User: The target is an HPr domain-containing protein from Candidatus Pacearchaeota, possibly just one domain of it: MSNNFYERTVTINDPEGIHERPSGAIALLAREYLGRVELDYEGMTVNAKNDMFVQSLGGLYEHSITVRVSPEHDKAQKTLDKLTELISSEEMTSSSTLLLTANQVLRSN

My starting binder is a nanobody: QVQLVESGGGLVQAGGSLRLSCAASGSIASALLLGWYRQAPGKQRELVAAILLKSITYYADSVKGRFTLSRDNAKNTVYLQMNSLKPEDTAVYYCNVIKRGDYWGQGTQVTVSS

This is the structural model for those sequences.
């Protein structure tokens, strides 16, 4: 039906799952894209730009999650690539913490 | 232990280009973060550009489109290509590698004259 989006399903490979830190980093990366960015987890779809919505999914280790980016074609694939690389990393929590810390310093001016 | 040595800094006129290099004494292939920070006198150190994990690149808004971060894993070296330099880019630039530990270089001075 809808072929005006990109999506990719990945496995959550960090044993800690998608909690506060990954949710913040996911939202930060999703906000780089002006169009729609969504996460679909076990029948629930949320706006990935809102870290509280992402956290509410409670994405668990070894479960699958789908990232959907629409309708933009310039940077949509790049946004999809960044999000799926982060979410599927065994180092998702550590990487998320680093990204949020660096971004906080830049924004605190 | 990873030792980092920056090079390529110097004095350049506005609009010019410089390429910074950061040579690591050990492998950078498995790093969580490879990045460049900068600090101007009297200011806080700020992130300029980073590669997170394998390929997630992040650039400060003030340098997007002008600076390009890259790496050469075979040479264990991180590069920062700086184009269209402005006096506001004047700072000491520090290479940062995070893997098991958090490693920093000694810094290289970049001065952009108007």
């Amino acid at each position: 039906m809808s072929n005006n989006f990109y999506e990719r399903t990945v496995t959550i490979n960090d044993p800690e799952g998608i909690h506060e830190r990954p949710s913040g980093a996911i939202a930060l990366l999703a906000r780089e894209y002006l169009g729609r960015v969504e996460l679909d987890y076990e029948g629930m779809t949320v706006n990935a730009k809102n870290d509280m919505f992402v956290q509410s999914l409670g994405g668990l280790y070894e479960h699958s999650i789908t990232v959907r980016v629409s309708p933009e074609h310039d940077k949509a694939q790049k946004t999809l690539d960044k999000l799926t690389e982060l979410i599927s990393s065994e180092e998702m929590t550590s990487s998320s913490t680093l990204l949020l810390t660096a971004n906080q310093v830049l924004r605190s001016n | 232990q990873v030792q980092l040595v920056e090079s390529g800094g110097g004095l350049v006129q506005a609009g010019g280009s410089l390429r910074l290099s950061c040579a690591a004494s050990g492998s950078i292939a498995s790093a969580l973060l490879l990045g460049w920070y900068r600090q101007a006198p009297g200011k806080q150190r700020e992130l300029v550009a980073a590669i997170l994990l394998k390929s997630i690149t992040y650039y400060a808004d003030s340098v997007k489109g002008r600076f390009t971060l890259s790496r050469d894993n075979a040479k264990n070296t991180v590069y920062l290509q700086m184009n269209s330099l402005k006096p506001e880019d004047t700072a000491v630039y520090y290479c940062n590698v995070i893997k098991r530990g958090d490693y920093w270089g000694q810094g290289t001075q970049v001065t952009v004259s108007s």

What is the site like?

Reply: It is mostly helical, with target leucines such as L29, L86, L98 and L99 among polar residues such as K82, E85 and N103. Every structure and binding outcome here is computed, not measured. Numbering runs sequentially along each chain, without an antibody scheme. Each mutant is compared with the template, meaning the best design so far.

User: Binder I98, in CDR3, rests against target L98. Does I98T enhance binding?

Reply: Yes, it is predicted to, and this mutant becomes the template. Threonine keeps that contact, so the contacts don't explain the gain. A smaller, more polar side chain may suit the spot.

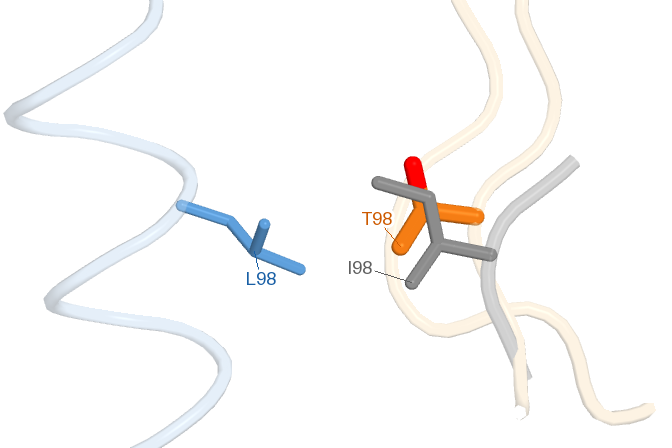
I98T beside target L98, with the old side chain gray, the new one orange and target residues blue. In every panel, a dashed line is a polar contact in that particular model; the description keeps to bonds found in a majority of the models.

User: L53, in CDR2, nestles against target E85, L86, S89 and S95. Would L53A outcompete the template?

Reply: No, it is predicted to lose badly. No reliable binding arrangement emerges, probably because alanine is too short to fill leucine's space.

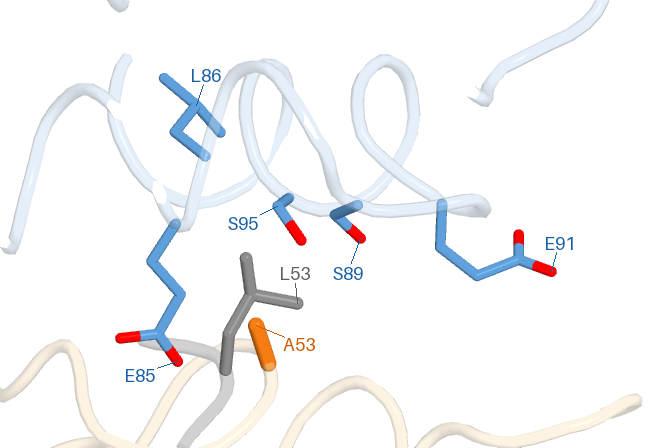
L53A with target E85, L86, S89 and S95.

User: T57, in CDR2, makes a backbone hydrogen bond to target K82. Should I expect T57P to leave binding intact?

Reply: Expect a change, much for the worse. The binder cannot be placed with confidence. Proline lacks an amide hydrogen and restricts the backbone, either of which could disrupt this stretch.

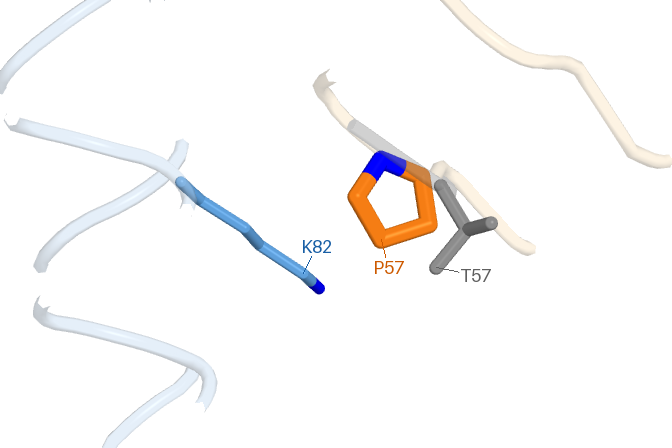
T57P overlaid on the earlier pose, with target K82.

User: Would L53N, replacing the leucine against target E85, L86, S89 and S95, make the binder better?

Reply: Probably not; it looks far worse in the predictions, with no dependable pose. Asparagine is close to leucine in size but polar, suggesting that hydrophobic character matters here too.

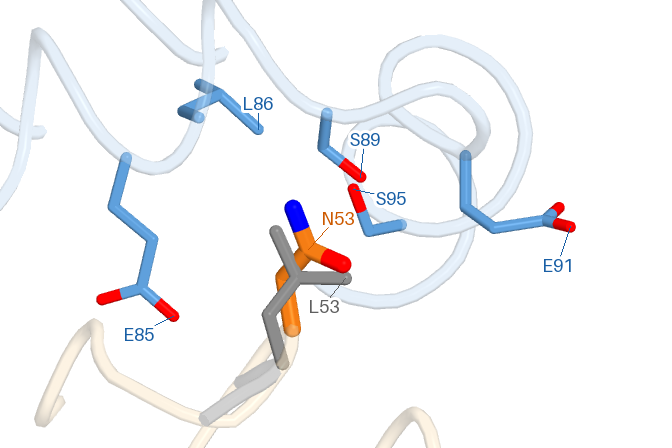
L53N overlaid on the earlier pose, with target E85, L86, S89 and S95.

User: L52, in CDR2, touches target S95 and L99. Tell me whether L52I binds better or worse.

Reply: Worse, as modelled. Isoleucine keeps those contacts and adds target L98, while binder Y58 trades target L28 for L106. However, I56 loses its packing on target E85, and T57 its hydrogen bond to target K82. Branching nearer the backbone may nudge the whole loop.

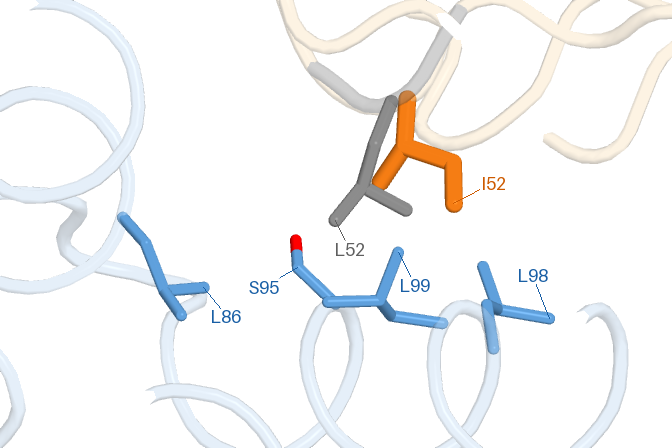
L52I with target L86, S95, L98 and L99.

User: In CDR2, S55 hydrogen-bonds to target E85 through backbone and side chain, and T57 to target K82. I'm worried S55Y with T57E might wreck binding. Should I be?

Reply: Yes, binding is predicted to worsen. The binder docks differently, with Y55 against target E32 and K82, and E57 making no lasting contact. The lost hydrogen bonds may be why, but the substitutions cannot be judged separately.

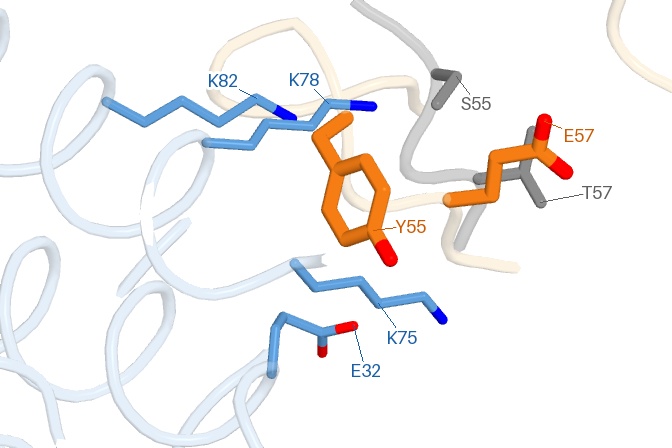
S55Y and T57E with target E32, K75, K78 and K82, the old binder overlaid on the new pose.

User: L53 contacts target E85, L86, S89 and S95, and T98 contacts target L98. Does L53I with T98N enhance binding?

Reply: Yes, the prediction improves, and both substitutions enter the template. N98 still meets target L98, while I53 keeps only target L86 and S95. These contacts don't account for the gain, and this mutant alone cannot show which substitution does.

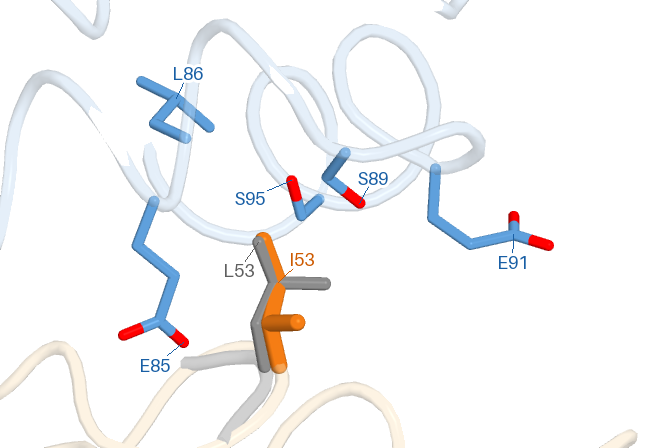
L53I with target E85, L86, S89 and S95.

User: S55 bonds to target E85, and neighboring I56 lies against target L29, K82, E85 and L86. Would S55T with I56L outcompete the template?

Reply: No, it is expected to lose heavily, with no trustworthy pose. Both substitutions are conservative, which suggests this part of CDR2 is sensitive to shape.

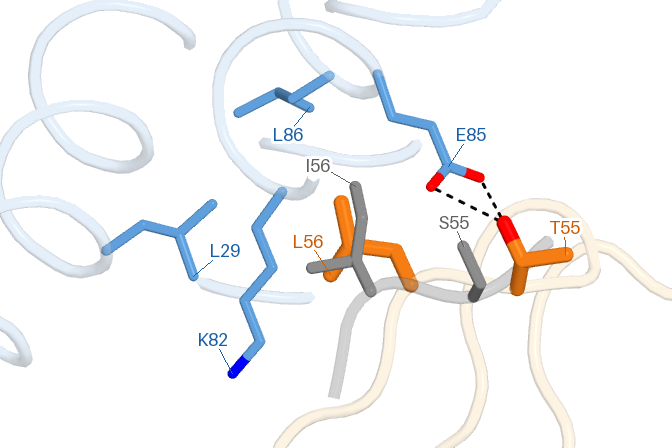
S55T and I56L with target L29, K82, E85 and L86.

User: I53 touches target L86 and S95. Would going back with I53L leave binding intact, or change it?

Reply: Change it for the better, by prediction, so the template now has L53 and N98. Leucine regains target E85 and S89, apparently fitting more fully. This also points to T98N as the source of the earlier gain.

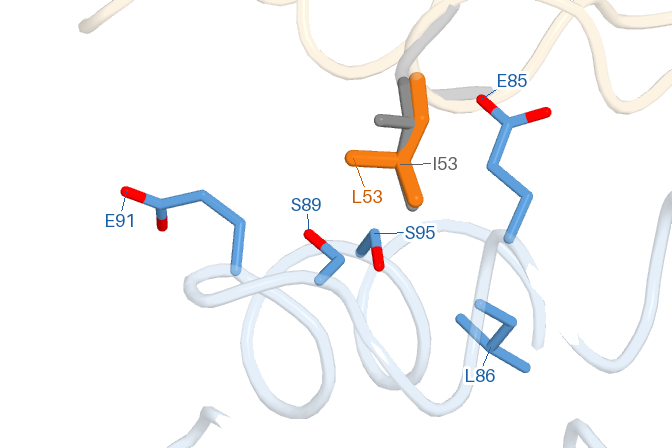
I53L with target E85, L86, S89 and S95.

User: I56 sits among target L29, K82, E85 and L86. Would I56Y make the binder better?

Reply: Probably not; predicted binding is far worse, and no convincing complex forms. Tyrosine's ring is likely too large for that space.

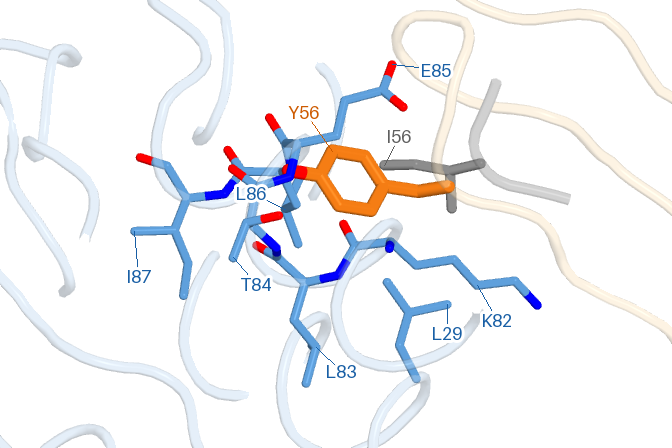
I56Y overlaid on the earlier pose, with target L29, K82, E85 and L86.

User: K54, in CDR2, makes a backbone hydrogen bond to target E85, and N98 touches target L98. Is K54N with N98Y better or worse?

Reply: Far worse, as computed. The binder adopts another pose, where N54 has no stable partner. Y98 lies against target L28 and R31 and hydrogen-bonds to the backbone of target K49. Either substitution could drive the move.

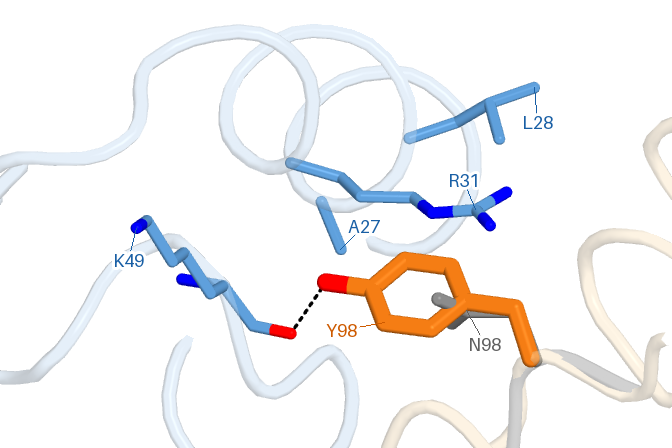
N98Y with target A27, L28, R31 and K49, the old binder overlaid on the new pose.

User: Given S55's bonds to target E85 and N98's contact with target L98, should I worry about S55G with N98I?

Reply: Yes, predicted binding falls sharply, leaving no credible pose. Position 98 reverts to its less favored original, so this is simply the starting design with G55. Glycine removes the hydroxyl that bonds to target E85 and may loosen the loop.

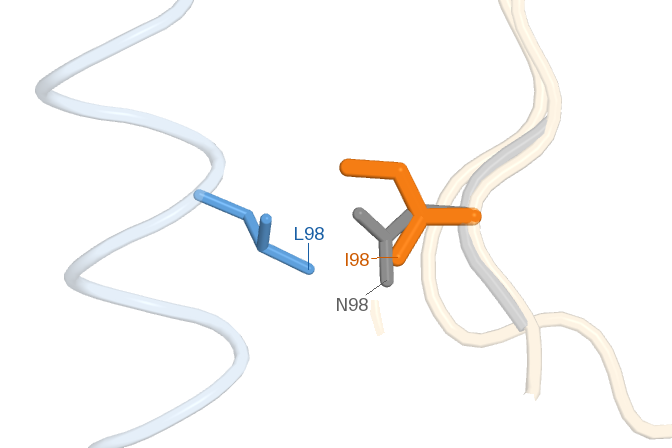
N98I overlaid on the earlier pose, with target L98.

User: Y58, in CDR2, spans target L28, E32, L99 and N103, and hydrogen-bonds to that asparagine. Does Y58S enhance binding?

Reply: No, it is predicted to reduce binding greatly, and the binder's placement becomes uncertain. Serine has a hydroxyl, but presumably needs the ring's reach and packing surface to substitute.

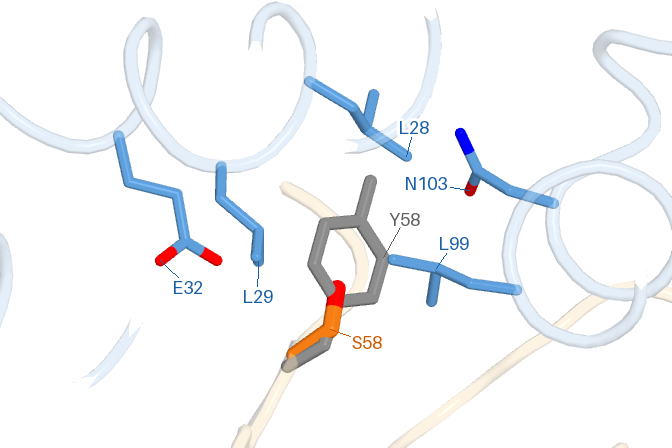
Y58S overlaid on the earlier pose, with target L28, E32, L99 and N103.

User: Binder L32, in CDR1, leans on target E91 and L98. Would L32F outcompete the template?

Reply: No, it is predicted to fall far behind, without a reliable pose. Phenylalanine is still hydrophobic, so its bulk or flat shape is the likely problem.

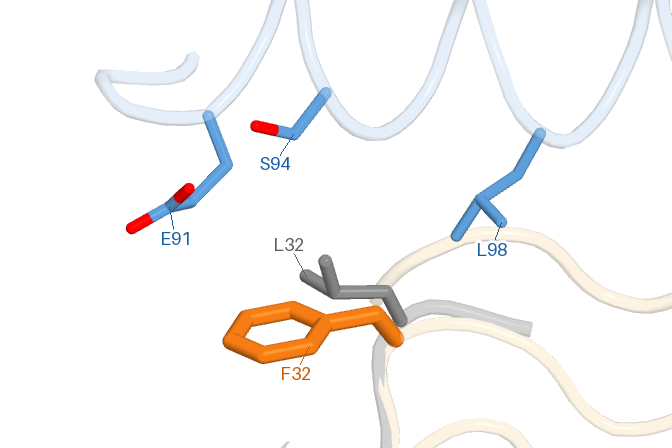
L32F overlaid on the earlier pose, with target E91, S94 and L98.

User: Would I56L alone, against target L29, K82, E85 and L86, leave binding intact?

Reply: Expect it to worsen. Leucine still touches target L29, K82 and L86, but meets E85 through a backbone hydrogen bond instead of packing. Framework R45 also loses its backbone bond to target Q104. Isoleucine's branching probably seats the binder better.

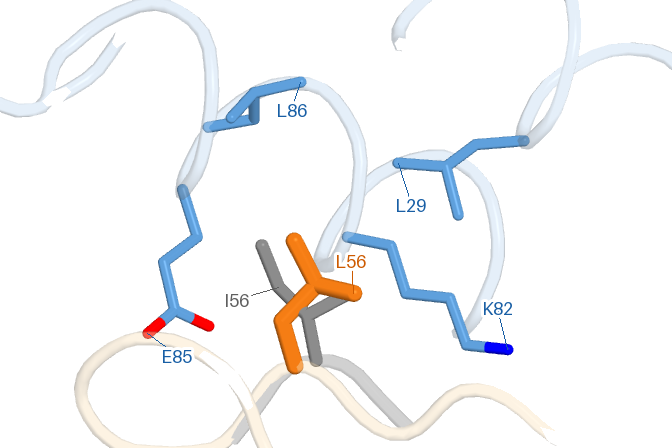
I56L with target L29, K82, E85 and L86.

User: L52 touches target S95 and L99, and I56 touches target L29, K82, E85 and L86. Would L52F with I56F make the binder better?

Reply: Probably not; the prediction is much worse and settles on no firm pose. Either ring, or both, could crowd the interface.

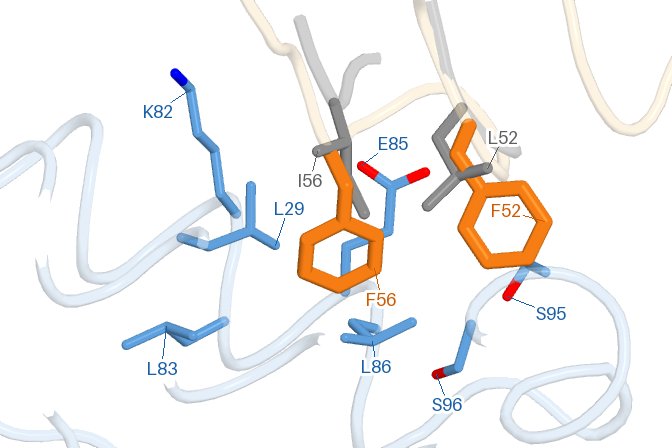
L52F and I56F overlaid on the earlier pose, with target L29, K82, L86 and S95.

User: Tell me whether L52F alone, beside target S95 and L99, binds better or worse.

Reply: Far worse by prediction, again without a dependable pose. This substitution is damaging by itself, so the paired mutant says little about I56F. Together with L52I, it suggests that position 52 needs leucine's particular shape.

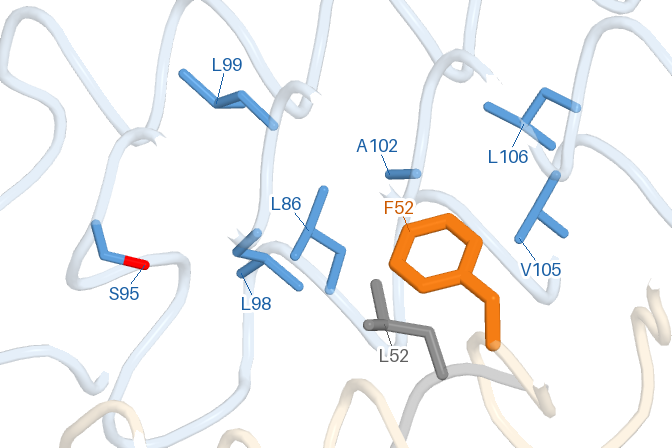
L52F with target L86, S95, L98 and L99.

User: K54 bonds to target E85 through its backbone. Might K54D wreck binding?

Reply: Yes, binding is predicted to drop steeply. The binder sits differently, and D54 finds no consistent contact. Although the bond uses the backbone, the side chain seems to matter: replacing a positive charge with a negative one near target E85 may cause repulsion.

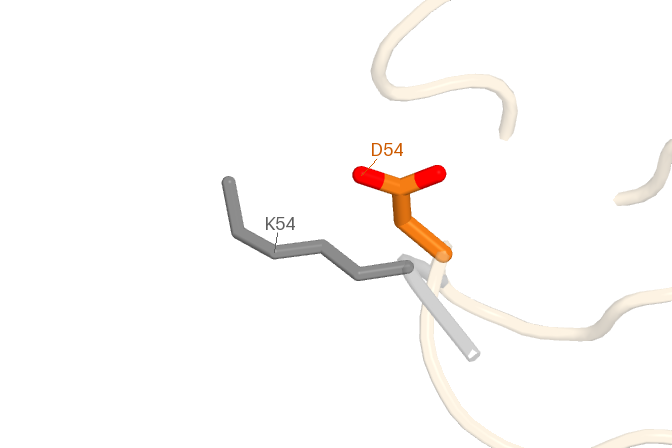
K54D, the old binder overlaid on the new pose, with no target residue near enough to draw.

User: L53 fits against target E85, L86, S89 and S95, and T57 bonds to target K82. Does L53F with T57D enhance binding?

Reply: No, modelled binding is far weaker, and no clear pose appears. The ring may overfill leucine's space, or aspartate may disturb the loop; this pair cannot distinguish them.

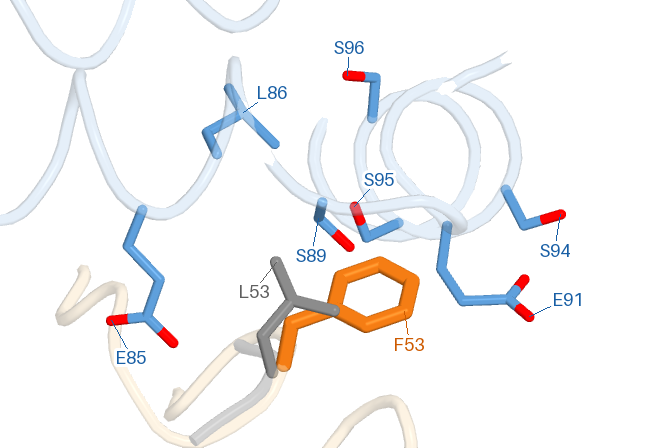
L53F overlaid on the earlier pose, with target E85, L86, S89 and S95.

User: Which design is best overall?

Reply: The one differing from the start only by I98N, which is predicted to bind far better and has a confidently modelled interface: QVQLVESGGGLVQAGGSLRLSCAASGSIASALLLGWYRQAPGKQRELVAAILLKSITYYADSVKGRFTLSRDNAKNTVYLQMNSLKPEDTAVYYCNVNKRGDYWGQGTQVTVSS

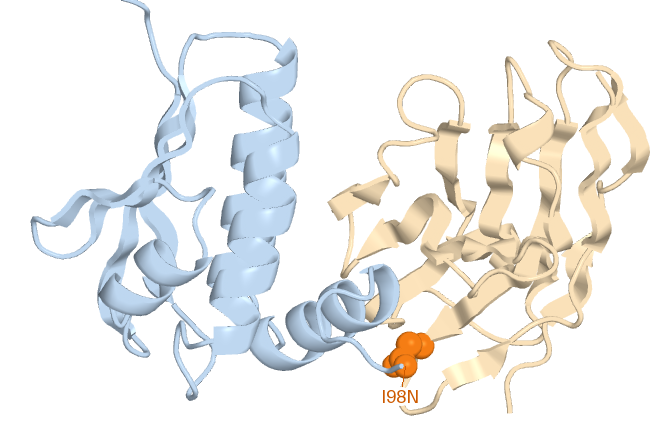
The final complex, target pale blue and binder pale orange, with the I98N side chain as orange spheres.

User: So what does this target want from a binder?

Reply: The predictions favor an interface carried by CDR2, with closely fitted aliphatic side chains: L52 against target S95 and L99, L53 against target L86 and S89, and I56 against target L29 and L86. They favor keeping K54 and S55 hydrogen-bonded to target E85, T57 bonded to target K82, and Y58 reaching from target L28 to N103. Beside target L98, they prefer leucine at binder position 32 and a modest polar residue at 98, asparagine best among those tried.

They disfavor aromatic rings at binder positions 32, 52 and 56, small or polar residues at 53, aspartate at 54, proline at 57 and serine at 58. Even exchanging leucine and isoleucine at 52, 53 or 56 lowers predicted binding, so shape appears to matter as well as hydrophobicity.